The target is the large subunit of a phage terminase from Deinococcus.

Target sequence: MQFVDAAPRAARRIRYWDRAATEVTKDSPDPDWTVGVLMAIADDGLIYIEDVVRFRGGPLTVEQMILATAEMDHQTYGLNVTIGIEQDPGSAGKSDAANYVRLLSRFNVRVFPVSKAKVVRFGPFSAQAEGKNVRIKRADWNEAYLRTLEKFPTPGVHDDDVDATSGAYNALKDTPQPKPRAAAAQLGPGSLD

Starting minibinder: MSEKARKRLRKLAREVMRLLKEEIREEYEKKGGKLTEEEVDKVIEEFFESKELLKLFRKLIAS

This is the structural model for those sequences.
């Protein structure tokens, strides 16, 4: 992956959150991390990992951190960044996601249901990385982030960064493109040989 | 940054730090330990991957 100093301003952007389980009343001594990946896809199709927020805390701490991150992202991009909230299956997942929609009502928040296995979800992004279409903004989180992605899948290693990265990419690709007329008019497929 | 946005961010940073310190104290008490405030401040670093983000929060709170 190539390192850059900045992503283009003109890009579609998402801060996608993979939220960890809360503080544990059981004997889980190494809880998963909460990860928020800021990803941009520029008009030329290049993909930028602009920031990774990665931390641990109970559910109230996670809420406050997501709000703090939303405020910081809003100062940079206004409403031109989507806040992606992952929704787990079931009624508890729906209720939790609805709470975040209310909490983040000042921002451009969207909910993304999760139903596929981790390996399937990571495939589309990994293909882009193999195709050298991914750029990473230089920052102090880079080494840890890349190490986690390079080790996936490995038993016993936290893969929350992988989940958040996969979610961010798939969420951006699932958003309707504003240029379908140009693509339909093309376009190369219409000249079947 | 607007003054209103700055006040919101400071309040949020303060709340994150307060809640994390509380969680750290509770977790160590369950294990039979007790931490000084200085020790809590050091342990909190393990809860952030980015030291720059933690520095930013500490700076916002101190201002």
């Amino acid at each position: 992956m190539q390192f850059v100093d900045a992503a283009p301003r003109a890009a579609r952007r998402i801060r996608y959150w993979d939220r960890a389980a809360t503080e544990v009343t059981k004997d889980s001594p190494d809880p998963d991390w909460t990860v928020g990946v800021l990803m941009a896809i520029a008009d030329d199709g290049l993909i930028y990992i602009e920031d990774v927020v990665r931390f641990r805390g109970g559910p109230l701490t996670v809420e406050q951190m997501i709000l703090a991150t939303a405020e910081m992202d809003h100062q940079t991009y206004g409403l031109n960044v989507t806040i992606g909230i992952e929704q787990d299956p079931g009624s508890a997942g729906k209720s939790d996601a609805a709470n975040y929609v209310r909490l983040l009502s000042r921002f451009n928040v969207r909910v993304f249901p999760v139903s596929k296995a981790k390996v399937v979800r990571f495939g589309p992004f990994s293909a882009q990385a193999e195709g050298k279409n991914v750029r990473i903004k230089r920052a102090d989180w880079n080494e840890a982030y890349l190490r986690t992605l390079e080790k996936f899948p490995t038993p016993g290693v936290h893969d929350d960064d992988v989940d958040a990265t996969s979610g961010a990419y798939n969420a951006l690709k699932d958003t309707p493109q504003p240029k379908p007329r140009a693509a339909a008019a093309q376009l190369g497929p219409g000249s079947l040989d | 940054m607007s003054e209103k946005a700055r006040k919101r961010l400071r309040k949020l940073a303060r709340e994150v730090m307060r809640l994390l310190k509380e969680e750290i104290r509770e977790e160590y008490e369950k294990k039979g330990g007790k931490l000084t405030e200085e020790e809590v401040d050091k342990v909190i670093e393990e809860f952030f991957e980015s030291k720059e983000l933690l520095k930013l929060f500490r700076k916002l709170i101190a201002s």

All structures and binding outcomes here are predictions from modelled complexes, not measurements.

## Design 1

Q: The binder's Glu23 hydrogen-bonds to the target's Thr61 and Gly58 backbone, and its Phe57 rests against target Met65. Does mutating glutamate 23 to lysine and phenylalanine 57 to isoleucine reduce the predicted hold?

A: Yes, sharply, with no reliable complex emerging. Lysine cannot accept those hydrogen bonds, and isoleucine may fall short of Met65.

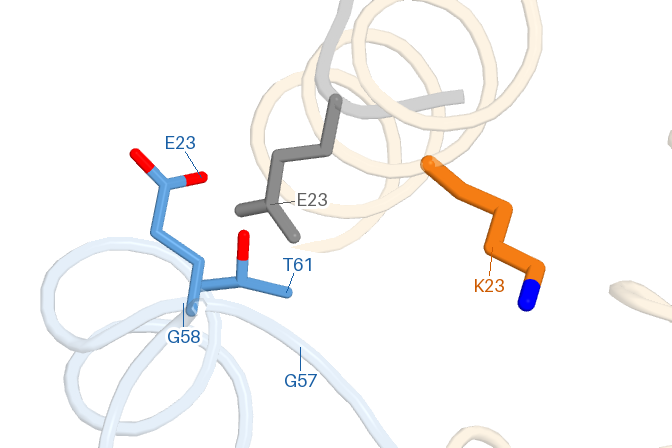
Glutamate 23 to lysine on the parent's pose near target Gly58 and Thr61, with the old side chain gray, the new orange and target residues blue. The close-ups each come from a single predicted structure, whose polar contacts are dashed; the text goes by what most predictions agree on, which may be fewer bonds.

## Design 2

Q: Binder Leu12 contacts target Leu67 and Ala68, while binder Glu46 grazes target Trp33. Does leucine 12 to histidine with glutamate 46 to aspartate gain or lose predicted affinity?

A: It loses a great deal, and its placement is uncertain. Polar histidine plausibly suits this greasy patch poorly, though the aspartate may contribute.

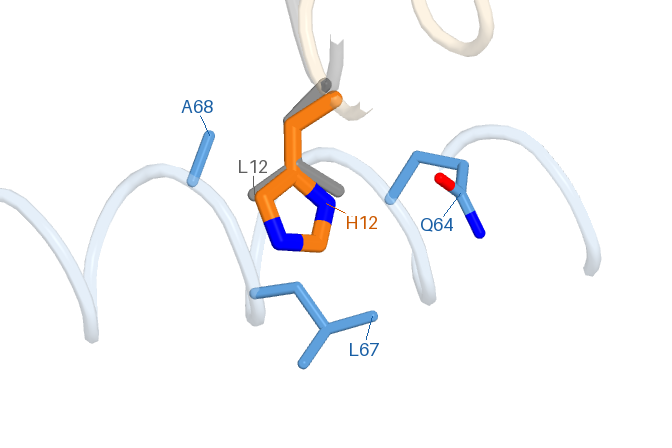
Leucine 12 to histidine, overlaid near target Leu67 and Ala68.

## Design 3

Q: In the binder's first helix, Val16 touches target Gln64 and Met65, and Leu19 touches target Leu60 and Thr61. Would valine 16 to serine with leucine 19 to proline bind better or worse than the parent sequence?

A: Much worse, the model predicts, without settling on an arrangement. Serine gives up nonpolar surface, and proline probably disrupts the helix.

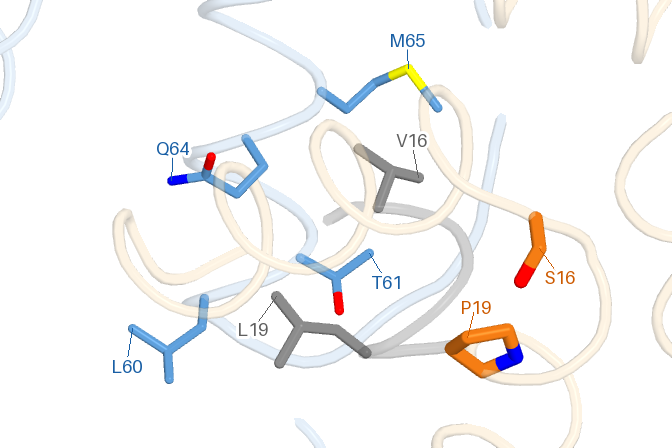
Valine 16 to serine and leucine 19 to proline, overlaid near target Leu60, Thr61, Gln64 and Met65.

## Design 4

Q: Binder Ala5 brushes target Glu71 and Gln75, and Phe48, in a binder loop, leans on target Met65. Would alanine 5 to threonine with phenylalanine 48 to arginine make a stronger or weaker candidate?

A: Far weaker, by prediction, with no trustworthy docking. Arginine may be costly because it puts charge against a hydrophobic side chain.

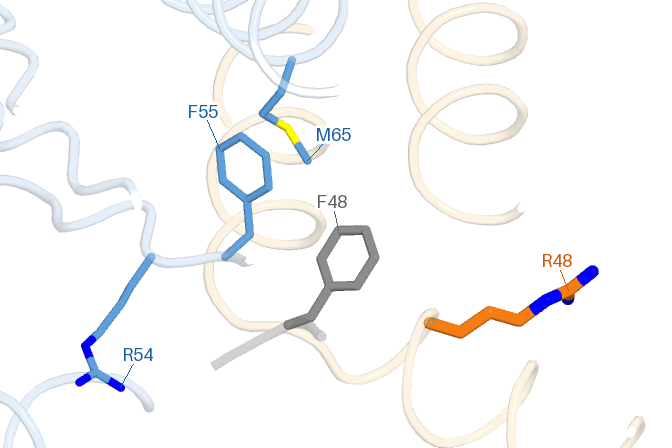
Phenylalanine 48 to arginine, overlaid near target Arg54, Phe55 and Met65.

## Design 5

Q: Binder Glu46 skims target Trp33, and binder Glu52 makes a backbone hydrogen bond with target Asp140 despite their matching charges. Weaker or stronger: glutamate 46 to tyrosine with glutamate 52 to isoleucine?

A: Much weaker in the prediction, with no dependable pose. Removing the repulsion might have helped, so the contacts leave this loss unexplained.

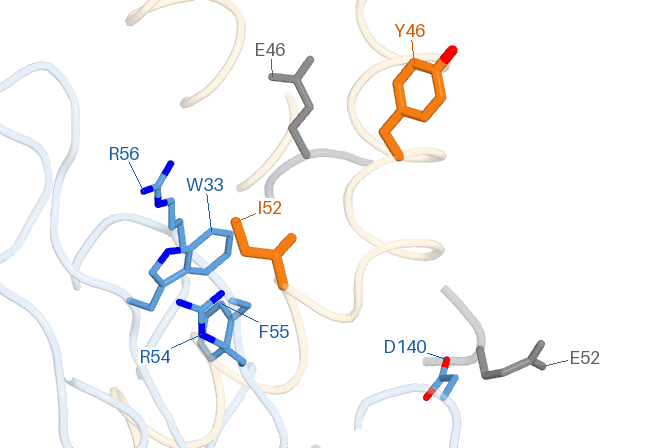
Glutamate 46 to tyrosine and glutamate 52 to isoleucine, overlaid near target Trp33 and Asp140.

## Design 6

Q: Binder Leu20 sits against target Thr61, and binder Phe48 against target Met65. Does leucine 20 to valine with phenylalanine 48 to tyrosine loosen the predicted hold?

A: Yes, greatly, leaving the complex unresolved. Valine has less reach and favors helices less, while tyrosine's hydroxyl may be buried without a partner.

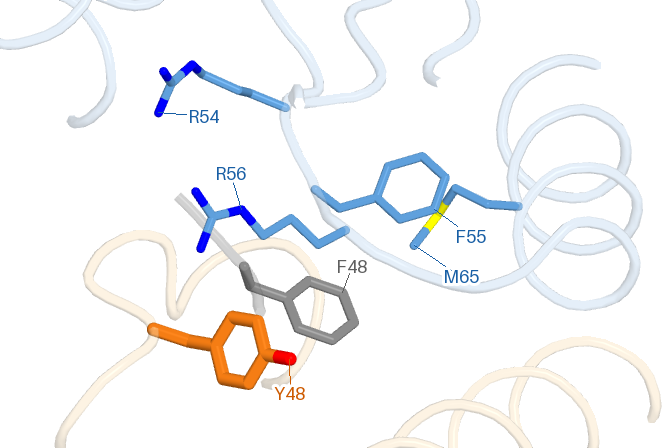
Phenylalanine 48 to tyrosine, overlaid near target Phe55 and Met65.

## Design 7

Q: Binder Arg8 forms a salt bridge with target Glu71, and binder Leu12 covers target Leu67 and Ala68. Does arginine 8 to methionine with leucine 12 to phenylalanine gain or lose computed affinity?

A: It loses heavily, and no convincing fit appears. Methionine cannot form the salt bridge, and the ring may crowd the target's helix.

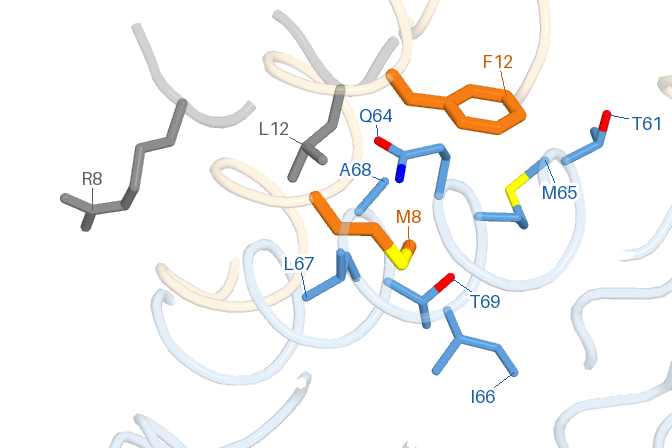
Arginine 8 to methionine and leucine 12 to phenylalanine, overlaid near target Gln64, Leu67 and Ala68.

## Design 8

Q: Binder Leu12 and Val16 together span target Gln64, Met65, Leu67 and Ala68. Would leucine 12 to alanine with valine 16 to isoleucine bind better or worse than the parent sequence?

A: Far worse, as modelled, with the binder's position in doubt. Alanine likely leaves a gap that extra bulk a turn away cannot fill.

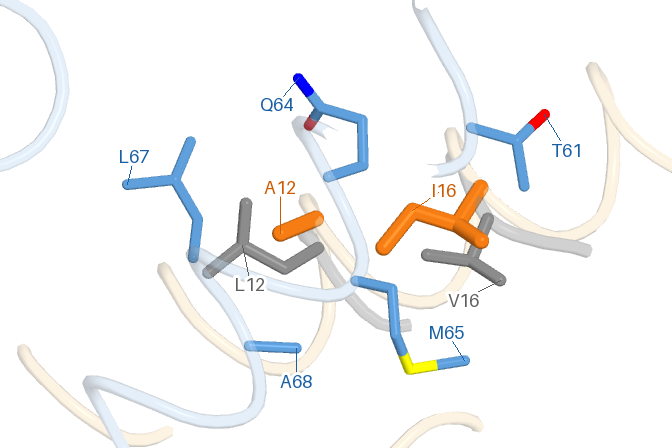
Leucine 12 to alanine and valine 16 to isoleucine, overlaid near target Gln64, Met65, Leu67 and Ala68.

## Design 9

Q: Binder Arg8 pairs with target Glu71, and binder Val16 meets target Gln64 and Met65. Would arginine 8 to glutamine with valine 16 to alanine be a stronger or weaker candidate?

A: The prediction is much weaker, with no credible complex. Lost charge pairing, thinner packing or both could be responsible. The starting binder remains the parent sequence.

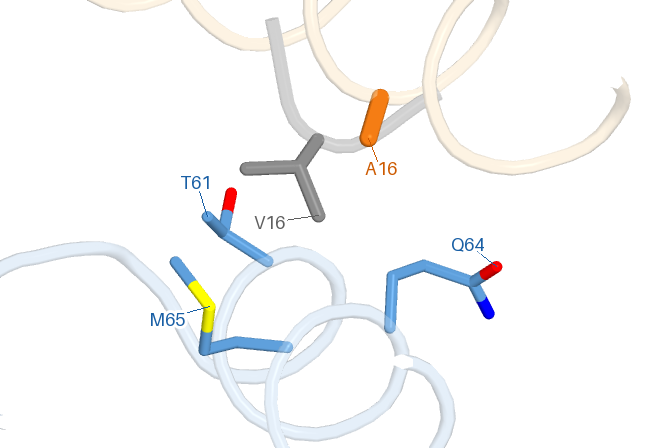
Valine 16 to alanine, overlaid near target Thr61, Gln64 and Met65.

## Design 10

Q: Binder Leu12 lies on target Leu67 and Ala68, and binder Phe48 on target Met65. Weaker or stronger: leucine 12 to isoleucine with phenylalanine 48 to methionine?

A: Stronger, by prediction, and this becomes the parent sequence. Ile12 keeps both contacts and adds target Gln64, while Met48 still touches Met65. Binder Glu49, Ser50 and Leu56 gain contacts with target Trp33, the Arg54 backbone and Met72, respectively. Binder Leu19 leaves target Thr61, and Ser50 and Glu52 lose hydrogen bonds to target Asp140. Reshaping these side chains while keeping them nonpolar may improve the seating, though neither mutation can be credited alone.

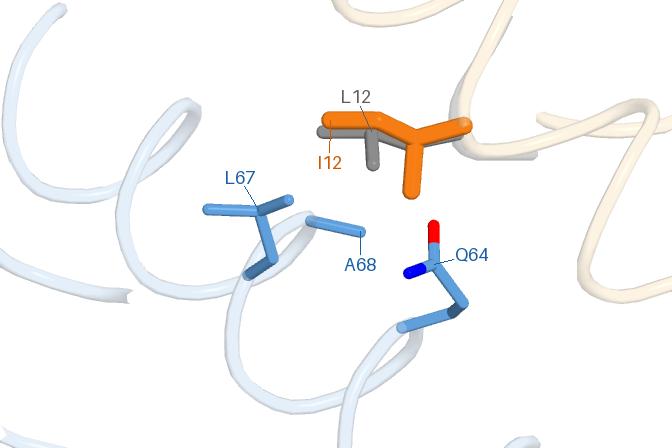
Leucine 12 to isoleucine beside target Gln64, Leu67 and Ala68.

## Design 11

Q: Binder Ser2 and Lys51 only graze target Gln75 and Asp140, respectively. Does serine 2 to tyrosine with lysine 51 to tyrosine reduce the predicted hold?

A: Yes, severely, and no firm pose is found. Such light contacts do not explain the drop.

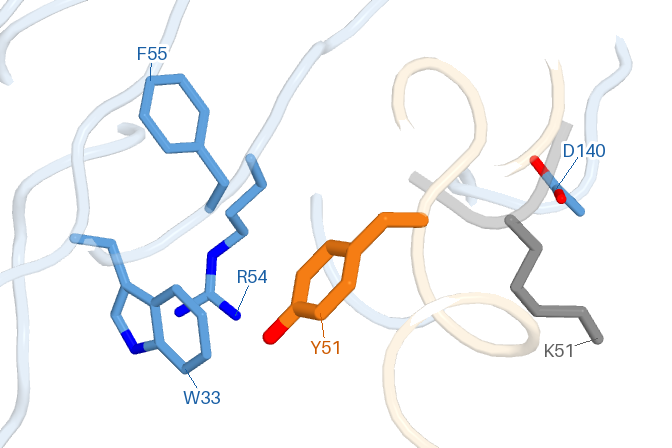
Lysine 51 to tyrosine, overlaid near target Asp140.

## Design 12

Q: Binder Glu27 has no consistent partner, while Leu53, in the binder's third helix, touches target Met72. Does glutamate 27 to methionine with leucine 53 to tyrosine gain or lose predicted affinity?

A: It loses by a wide margin, and the docking becomes unreliable. Tyrosine may be too large for the space leucine occupies.

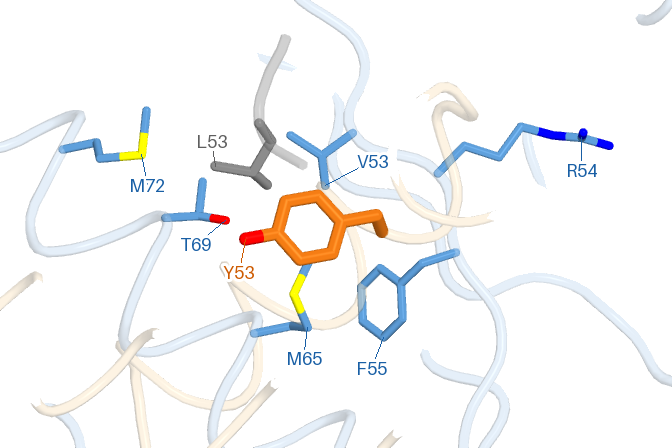
Leucine 53 to tyrosine, overlaid near target Val53, Met65 and Met72.

## Design 13

Q: Binder Leu9 contacts target Ala68 and Met72, and binder Leu19 contacts target Leu60. Would leucine 9 to methionine with leucine 19 to aspartate bind better or worse than the parent sequence?

A: Much worse in the model, which cannot place it securely. Aspartate is the likelier cause, setting charge against a leucine.

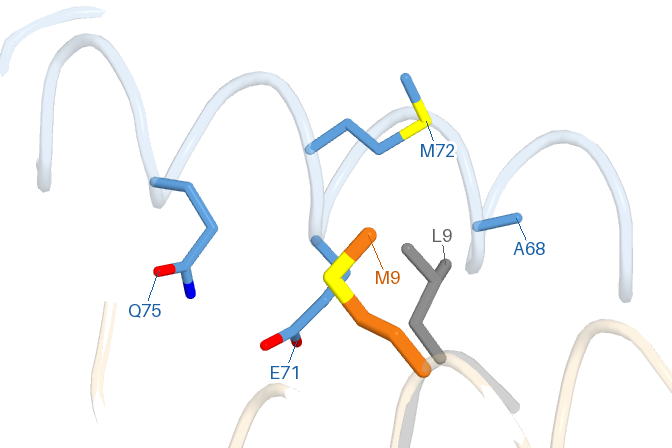
Leucine 9 to methionine, overlaid near target Ala68 and Met72.

## Design 14

Q: Binder Arg8 bridges to target Glu71 close to target Arg106, and binder Leu19 rests on target Leu60. Would arginine 8 to asparagine with leucine 19 to tyrosine be a stronger or weaker candidate?

A: Far weaker, it seems from the prediction, with no clear binding mode. Any relief from Arg106's like charge may not repay the lost salt bridge, and tyrosine may fit poorly.

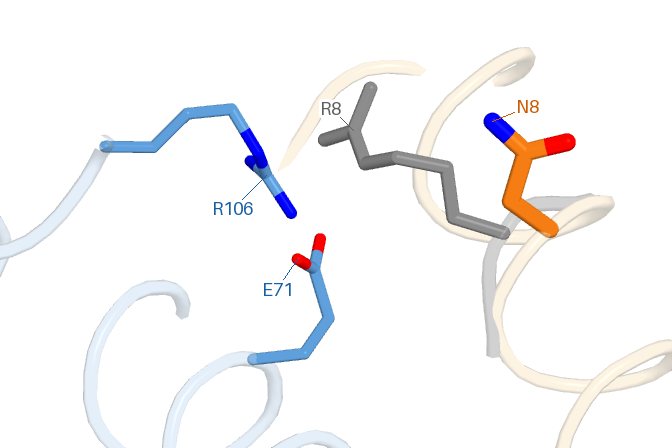
Arginine 8 to asparagine, overlaid near target Glu71 and Arg106.

## Design 15

Q: Binder Phe47 lies against target Arg56, their backbones hydrogen-bonded, while the binder's terminal Ser63 makes no lasting contact. Weaker or stronger: phenylalanine 47 to tryptophan with serine 63 to glutamate?

A: Stronger, as predicted, so both mutations are kept. Trp47 preserves both interactions, Glu63 stays off the target, and binder Glu27 gains a salt bridge with Arg56. The broader ring may support the arginine better, though its effect is not isolated.

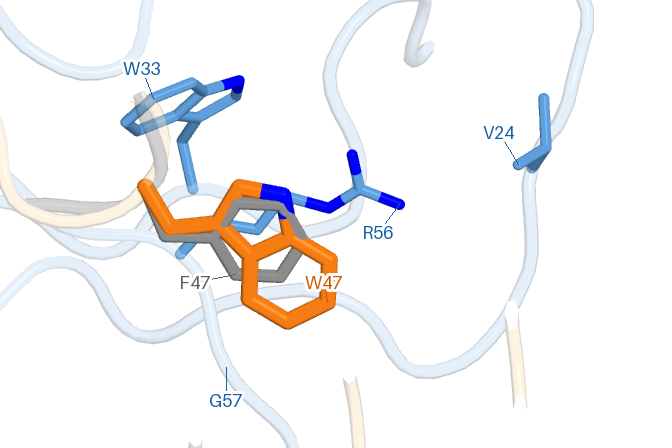
Phenylalanine 47 to tryptophan near target Trp33 and Arg56.

## What the predictions favor

Design 15 is the best overall, carrying Ile12, Trp47, Met48 and Glu63. Its modelled interface is confident, and it is predicted to bind far better than the starting binder.

Final sequence: MSEKARKRLRKIAREVMRLLKEEIREEYEKKGGKLTEEEVDKVIEEWMESKELLKLFRKLIAE

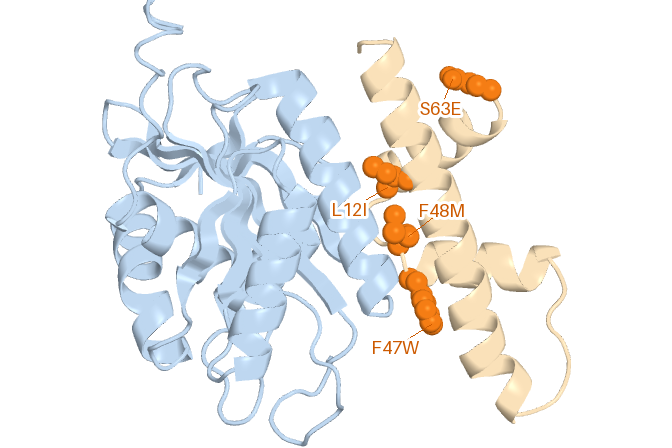
The final complex, with the target pale blue, the binder pale orange and the changed side chains as orange spheres.

The predictions favor aliphatic side chains at binder positions 9, 12, 16, 19 and 20, lining the target's helix from Leu60 to Met72. Binder Met48, Leu53 and Phe57 add a nonpolar cluster around target Met65.

Polar contacts flank this core. Binder Arg8 pairs with target Glu71, and binder Glu23 hydrogen-bonds to target Gly58 and Thr61. Target Arg56 meets an aromatic residue at binder position 47 and an acid at 27, while the backbone of binder residues 47, 49 and 50 bonds to the target's strand at Arg54 and Arg56.

The models argue against charge or proline in the core, shrinking its side chains, adding rings at 12, 19 or 53, and removing Arg8 or Glu23. Because every mutation comes paired with another, each single-position preference remains an inference.